The target is the C-terminal region of a transcriptional regulatory protein from Enterobacterales.

Target sequence: MKYIINLIITFDPDSRLLMLRDNDQLTIGLSKPGNRLLIELVKNNRNELTRETLIKHVWEDYGFSPSSATLSNHISELRKAFEALGVSKDILLTVPRVGFKMDAEIHPETKPPKEDGSVEMVAPRGYHE

Starting nanobody, numbered sequentially along the chain: QVQLVETGGGLVQPGGSLRLSCTASGFTFSHYIMNWVRQAPGKGLEWLSLINHNVGFISYADSVKGRFTISRDNAKNTLYLQMNSLQPDDTAVYFCARALGLGIGTGTVFFDHWGQGTQVTVSS

The two are predicted to dock like this:
Amino acid sequence: MKYIINLIITFDPDSRLLMLRDNDQLTIGLSKPGNRLLIELVKNNRNELTRETLIKHVWEDYGFSPSSATLSNHISELRKAFEALGVSKDILLTVPRVGFKMDAEIHPETKPPKEDGSVEMVAPRGYHE
Amino acid sequence: QVQLVETGGGLVQPGGSLRLSCTASGFTFSHYIMNWVRQAPGKGLEWLSLINHNVGFISYADSVKGRFTISRDNAKNTLYLQMNSLQPDDTAVYFCARALGLGIGTGTVFFDHWGQGTQVTVSS
């Protein structure tokens, strides 16, 4: 199932892609944990999620033992992804002493997955640091 | 019919500056993440910088951070690279490249088109 976020973003959990609805030529890919994290935030939109709940659902339930920084790093990944799409990262809020909350308008979408017949990979050195 | 044409290269002495331009045609420039990459003599491609479609997201390779500035003018279909404090190791052919997308979690960029490049030579 795909999600429409704030009427302008398509999130495809199956492909781990974010894209603009009016510009399907701009796609942002997420890591596997980043994708699972966004699924949790979307499904619990406008509800506060504790750090403990997010760590359990995104990592521990999948057999991983994350470090103390792991959640924060993947929240940063999601904020960068929204920023790269040119939308406000205020969609994803820090709740002091609790955890995180997504605050968006979210609707399901049934559009087909994006089709793409050409890709060339370059691994930029400073990009992901 | 995608075209990317780089200009503004040349010979410059160490410590000097150049501004590169890349004029785009054959596609909706304002919809794409644009990049600068370079290739030094005898070396592979090195990614330098990207800028998203509305200038809200900019990133640089560590090797050029603080010295190079990427910008774009969507009304003119033009991408720019301001290069300051140039050193001999910056000698390369510079290309602008169109990205299909980013892997934020993986630190990757997916290119489908780039221009013929413009030569930058830094030497006394």

All structures and binding outcomes here are computer predictions, not measurements.

Trial 1 makes H31Y in the binder's CDR1, and the predicted effect is negative. H31 rests against target N23 and forms a backbone hydrogen bond to it. With tyrosine, the binder cannot be placed reliably, perhaps because the larger ring fits poorly beside this polar loop. The starting design stays.

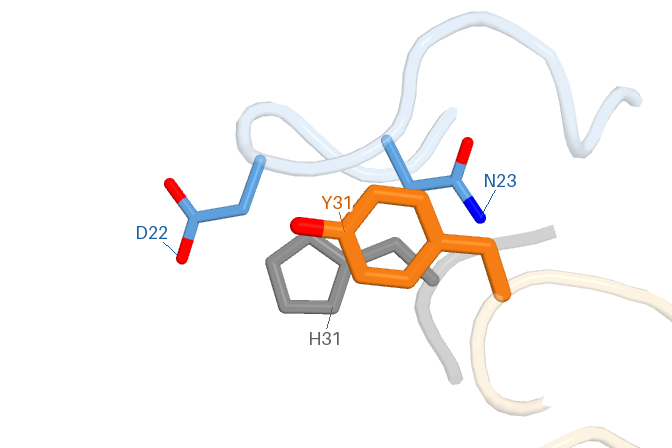
H31Y beside target D22 and N23, with the old side chain gray, the new one orange and target residues blue. These views use one predicted model apiece and draw its polar contacts as dashes; only those that persist from model to model count as bonds in the text.

Trial 2 combines N54L+L102I+T108I, with a neutral predicted effect. In CDR2, N54 hydrogen-bonds to the backbone of target G86. In CDR3, L102 pairs its backbone with target T27 and G29 and leans on I28, while T108 grazes target P124 and Y127. The variant's placement is uncertain, so its contacts cannot explain the tie, and it is not kept.

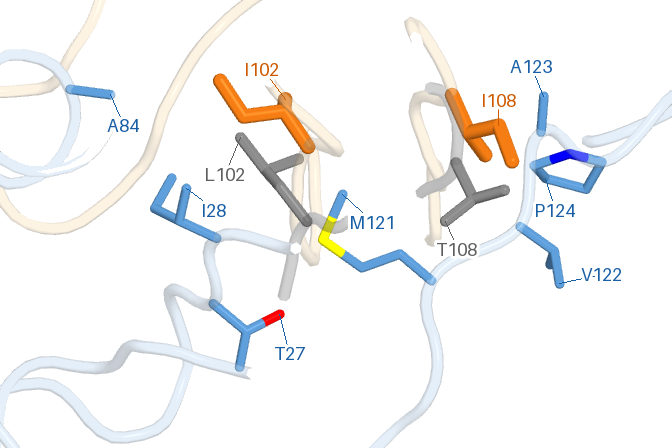
L102I and T108I with target T27, I28, A84 and M121 to P124.

In trial 3, F57Y has a negative predicted effect. This CDR2 phenylalanine lies against K80, E83 and A84 on a target helix. Tyrosine adds only a hydroxyl, yet no dependable binding mode emerges. A hydroxyl that sheds water without finding a partner is costly, which may be the problem. F57 stays.

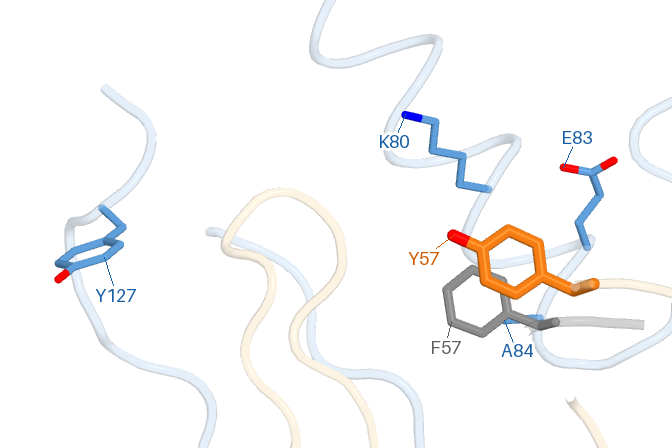
F57Y with target K80, E83, A84 and Y127.

Trial 4 puts L100D+I104M+V109I into CDR3, and the predicted effect is negative. I104 nestles against target I28, E77 and A81, with a backbone hydrogen bond to G29. L100 only brushes target Q25 to T27, and V109 has no lasting contact. The variant has no clear placement and is dropped. Flexible methionine or the new charge could be responsible, but neither is tested alone.

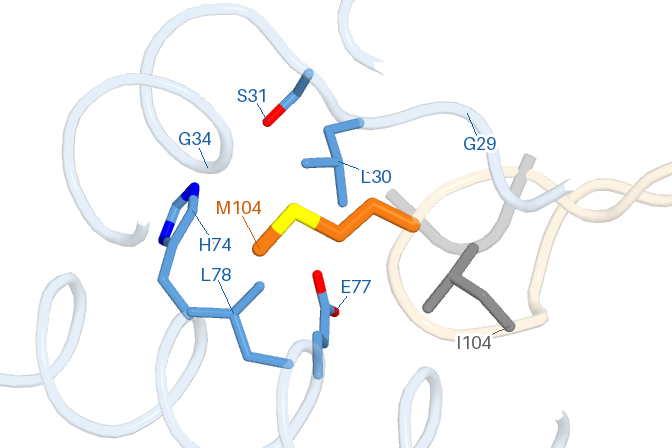
I104M with target G29, L30, H74, E77 and L78.

For I33F, trial 5, the predicted effect is negative. I33 in CDR1 makes a hydrophobic contact with target L26, whereas the phenylalanine variant yields no trustworthy complex. The space may suit a compact aliphatic side chain better than a ring. The starting design remains the best design so far.

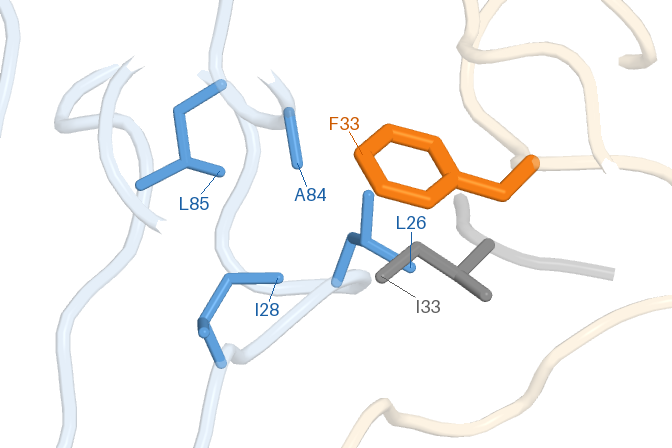
I33F with target L26, I28, A84 and L85.

Trial 6 makes G103E in CDR3, and the predicted effect is positive. Glycine hardly reaches target G29, but glutamate lies against it and forms a salt bridge with target R16. The neighboring binder residue, I104, also gains contact with target K80. Added packing and complementary charge probably both help. This becomes the best design so far.

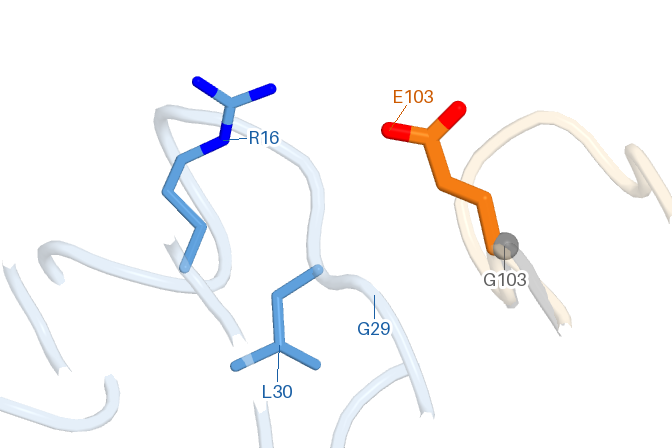
G103E with target R16, G29 and L30.

In trial 7, F110R has a positive predicted effect. This CDR3 phenylalanine sits against target M121, while arginine gives up that contact and only skims target T27. The contacts do not explain the gain, though they suggest that packing on M121 is dispensable. R110 is carried forward with E103.

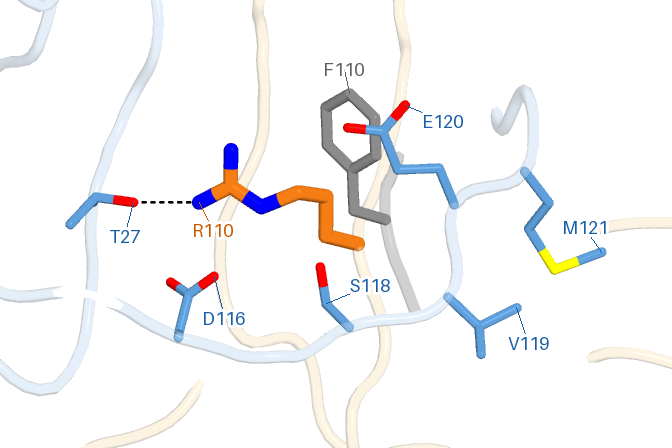
F110R with target T27, D116, E120 and M121.

Trial 8 tests G101Y+V109A+R110E, all in CDR3, with a negative predicted effect. Where G101 just reaches target T27, tyrosine covers L17, T27 and G29. Neither A109 nor E110 holds a contact. The binder shifts and gains packing elsewhere, including E103 on target L30, but I104 loses both target I28 and its backbone hydrogen bond to G29. Those losses may outweigh the extra surface, and the set is discarded.

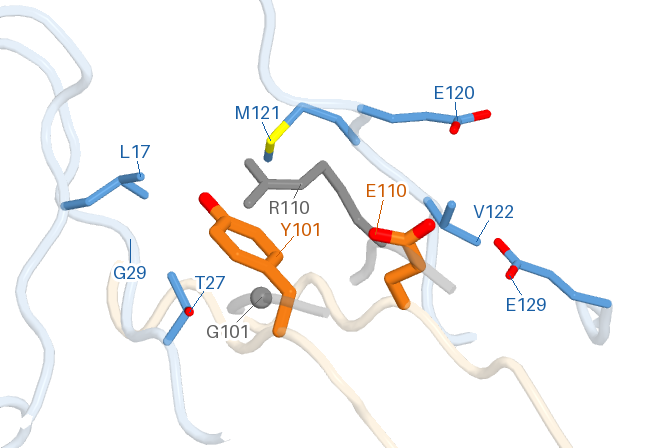
G101Y and R110E with target L17, T27, G29, E120 and M121.

The predicted effect of H31K, trial 9, is neutral. Although the binder shifts, lysine keeps the packing and backbone hydrogen bond that histidine makes with target N23. Such similar contacts fit the tie, and the best design so far retains H31.

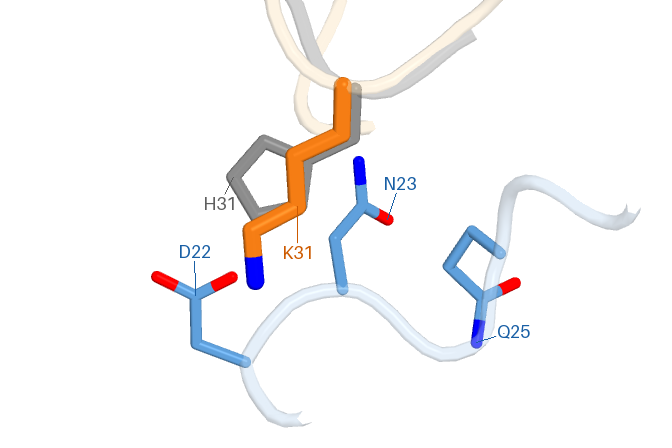
H31K with target D22, N23 and Q25.

Trial 10 makes H53F in CDR2, and the predicted effect is strongly negative. H53 presses against target L85, and with phenylalanine no convincing complex forms. The replacement ring is somewhat larger and lacks histidine's nitrogens, so either shape or polarity could matter. H53 stays.

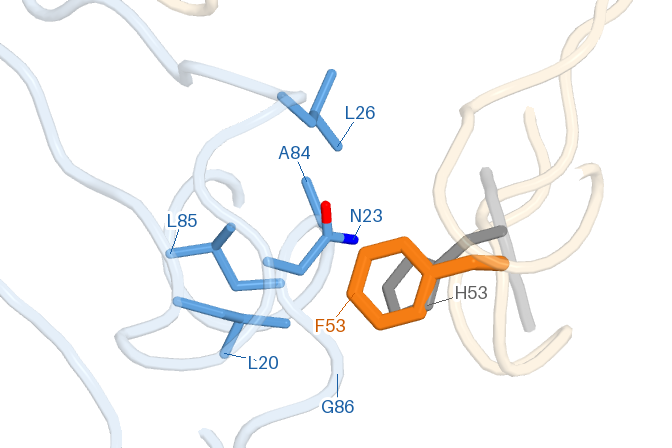
H53F with target L20, N23, L26 and A84 to G86.

With N54I in trial 11, the predicted effect is again neutral. In the best design so far, N54 only grazes target G86. Isoleucine packs more fully there as the binder shifts, but hydrophobic contact with this loop glycine seems to offer little. The substitution is not kept.

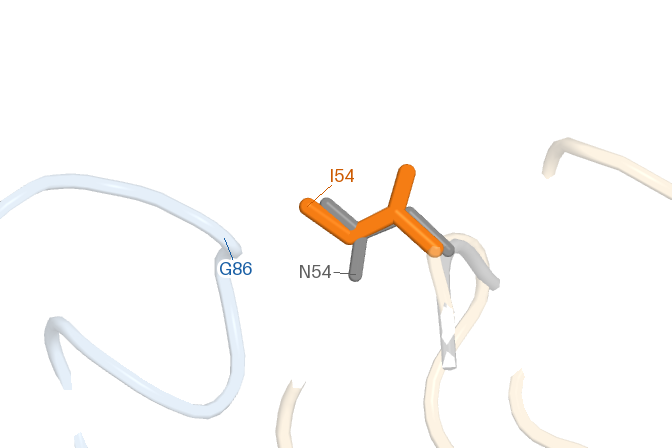
N54I with target G86.

Trial 12 combines H31K+V55G+G56T, and the predicted effect is strongly positive. The binder shifts, and K31 adds packing on target Q25 while preserving the contacts with N23. In CDR2, position 55 has no stable contact before or after, and T56 lightly touches target E83 and G86, where glycine brushes only E83.

Since H31K alone is neutral in the same background, the gain appears to need one or both CDR2 substitutions, possibly together with the lysine. Moving the glycine along by one position could change how the loop turns, but that is an inference. All three enter the best design so far.

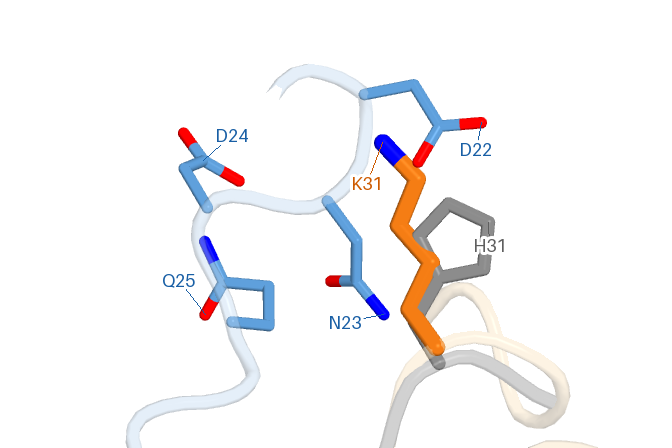
H31K with target D22, N23, D24 and Q25.

In trial 13, Y32N+L100I+E103K has a strongly negative predicted effect. Y32 in CDR1 both hydrogen-bonds to and rests on target Q25, whereas the shorter asparagine merely skims N23. K103 has a looser contact with target G29 than glutamate does. As the binder moves, K31 loses target Q25, and H53 loses target L20 and L26.

There are gains too. I100 replaces leucine's glancing contacts with a backbone hydrogen bond to target T27 and packing on S118, and K31 forms a salt bridge with target D22. These apparently fail to compensate, and the set is dropped.

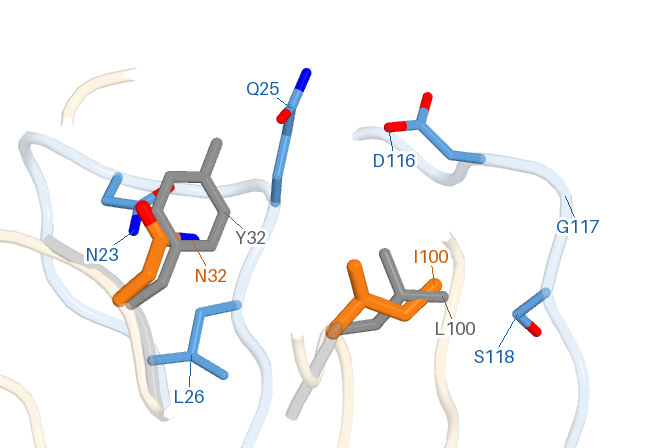
L100I and Y32N with target N23, Q25, L26 and S118, the old binder overlaid on the new pose.

Trial 14 introduces K31A+F57I+L100N, whose predicted effect is strongly negative. The set removes the lysine lying along target N23 and Q25, the ring on target E83 and A84, and a leucine that brushes target Q25 and T27. No reliable placement remains. Trimming two separate contact patches is a plausible cause, though no single substitution can be blamed, and none is kept.

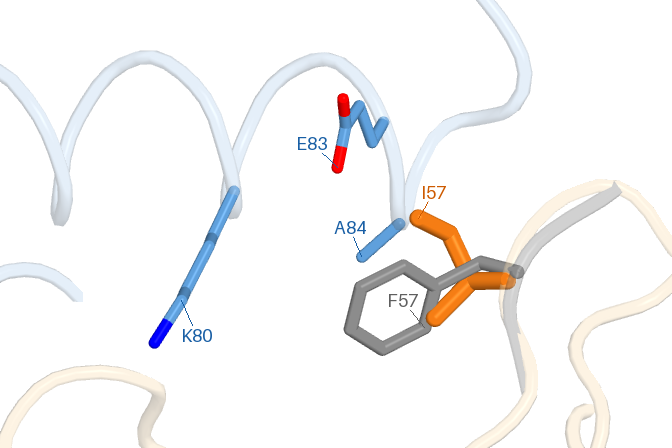
F57I with target K80, E83 and A84, the variant overlaid on the earlier design's pose.

For E103K alone, trial 15, the predicted effect is negative. Glutamate sits against target G29, which lysine scarcely reaches. The earlier salt bridge to target R16 is not evident in the best design so far, so lost packing may matter as much as reversed charge. The milder drop suggests that the other substitutions in trial 13 add to the damage there. E103 stays.

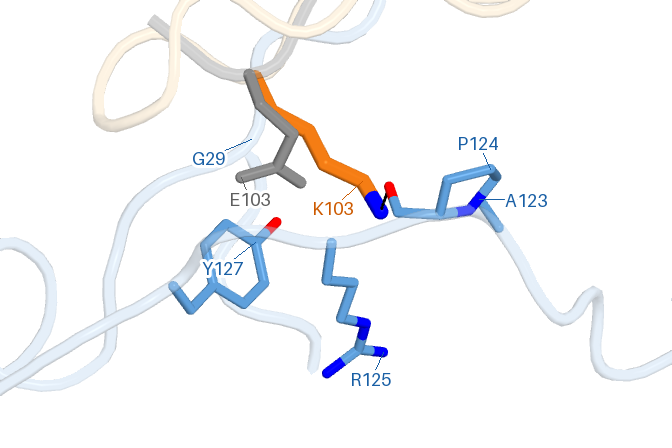
E103K with target G29, P124, R125 and Y127, the old binder overlaid on the new pose.

Trial 16 makes H53L, with a negative predicted effect. Histidine now contacts target L20, L26 and L85, while leucine reaches only L26. Binder K31 also loses its packing on target Q25. Both phenylalanine and leucine fall short here, so hydrophobicity alone seems insufficient even among target leucines. H53 is retained.

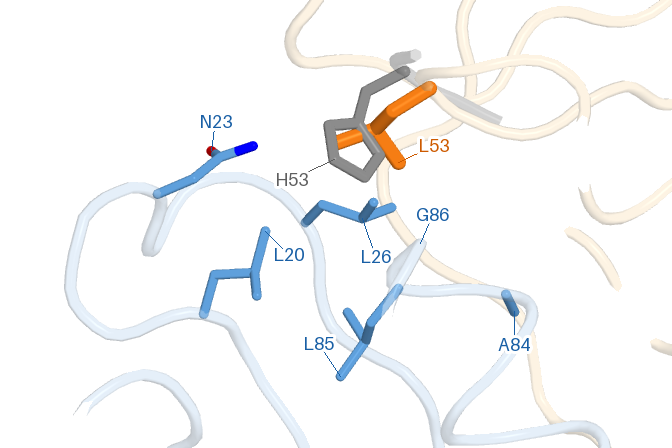
H53L with target L20, N23, L26 and A84 to G86.

In trial 17, the predicted effect of K31D+N54G+F57R is strongly negative. Beforehand, K31 engages target N23 and Q25, N54 grazes target G86, and F57 covers target E83 and A84. Afterward the binder has no dependable position. Aspartate might be repelled by target D22, and arginine may be a poor stand-in for the ring, but these effects cannot be separated. The set is rejected.

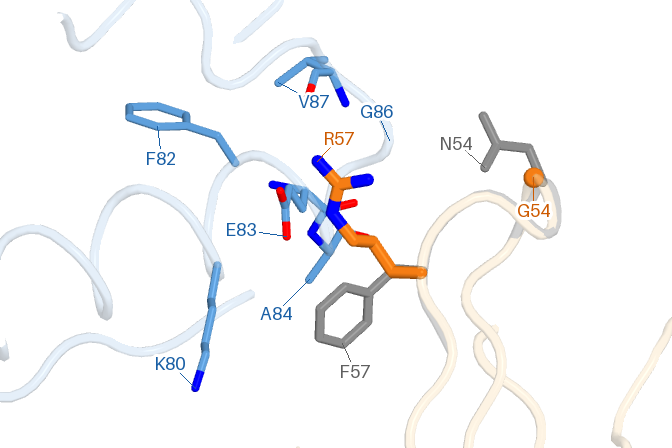
F57R and N54G with target K80, E83, A84 and G86, the variant overlaid on the earlier design's pose.

The best design overall comes from trial 12 and carries H31K+V55G+G56T+G103E+F110R. Its interface is confidently modelled, and its predicted binding is far better than that of the starting design.

Final sequence: QVQLVETGGGLVQPGGSLRLSCTASGFTFSKYIMNWVRQAPGKGLEWLSLINHNGTFISYADSVKGRFTISRDNAKNTLYLQMNSLQPDDTAVYFCARALGLEIGTGTVRFDHWGQGTQVTVSS

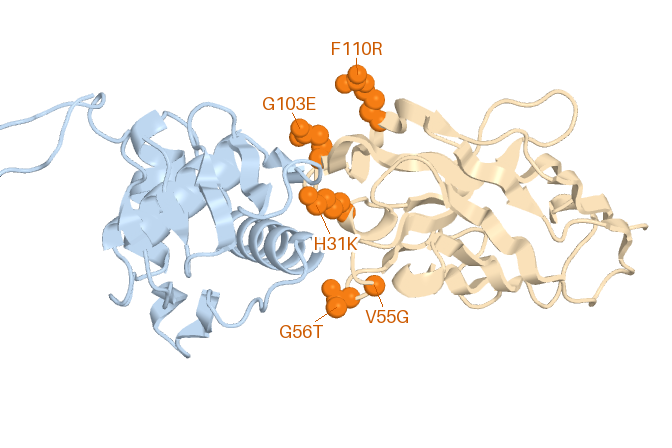
The final complex, with the target pale blue, the binder pale orange and side chains that differ from the start as orange spheres.

For this target, the predictions favor a CDR3 that pairs its backbone with the target strand at T27 and G29. Aliphatic L102 and I104 cover target I28, and I104 also reaches the helix at E77, K80 and A81. Between them, binder position 103 does better with glutamate than with glycine or lysine, and position 110 prefers arginine to phenylalanine.

In CDR1, the favored arrangement has K31 and Y32 along target N23 and Q25, with compact I33 on target L26. In CDR2, it has N52 hydrogen-bonded to the backbone of target E83 and A84, the small polar ring of H53 among the target leucines, and the plain aromatic ring of F57 on the helix. K31, G55 and T56 are best taken together, while position 54 tolerates isoleucine without benefit.

The predictions argue against tyrosine at binder positions 31 or 57, phenylalanine at 33, and purely hydrophobic replacements at 53. They also disfavor combinations that gain new contacts at the expense of the strand pairing or the hold on target Q25.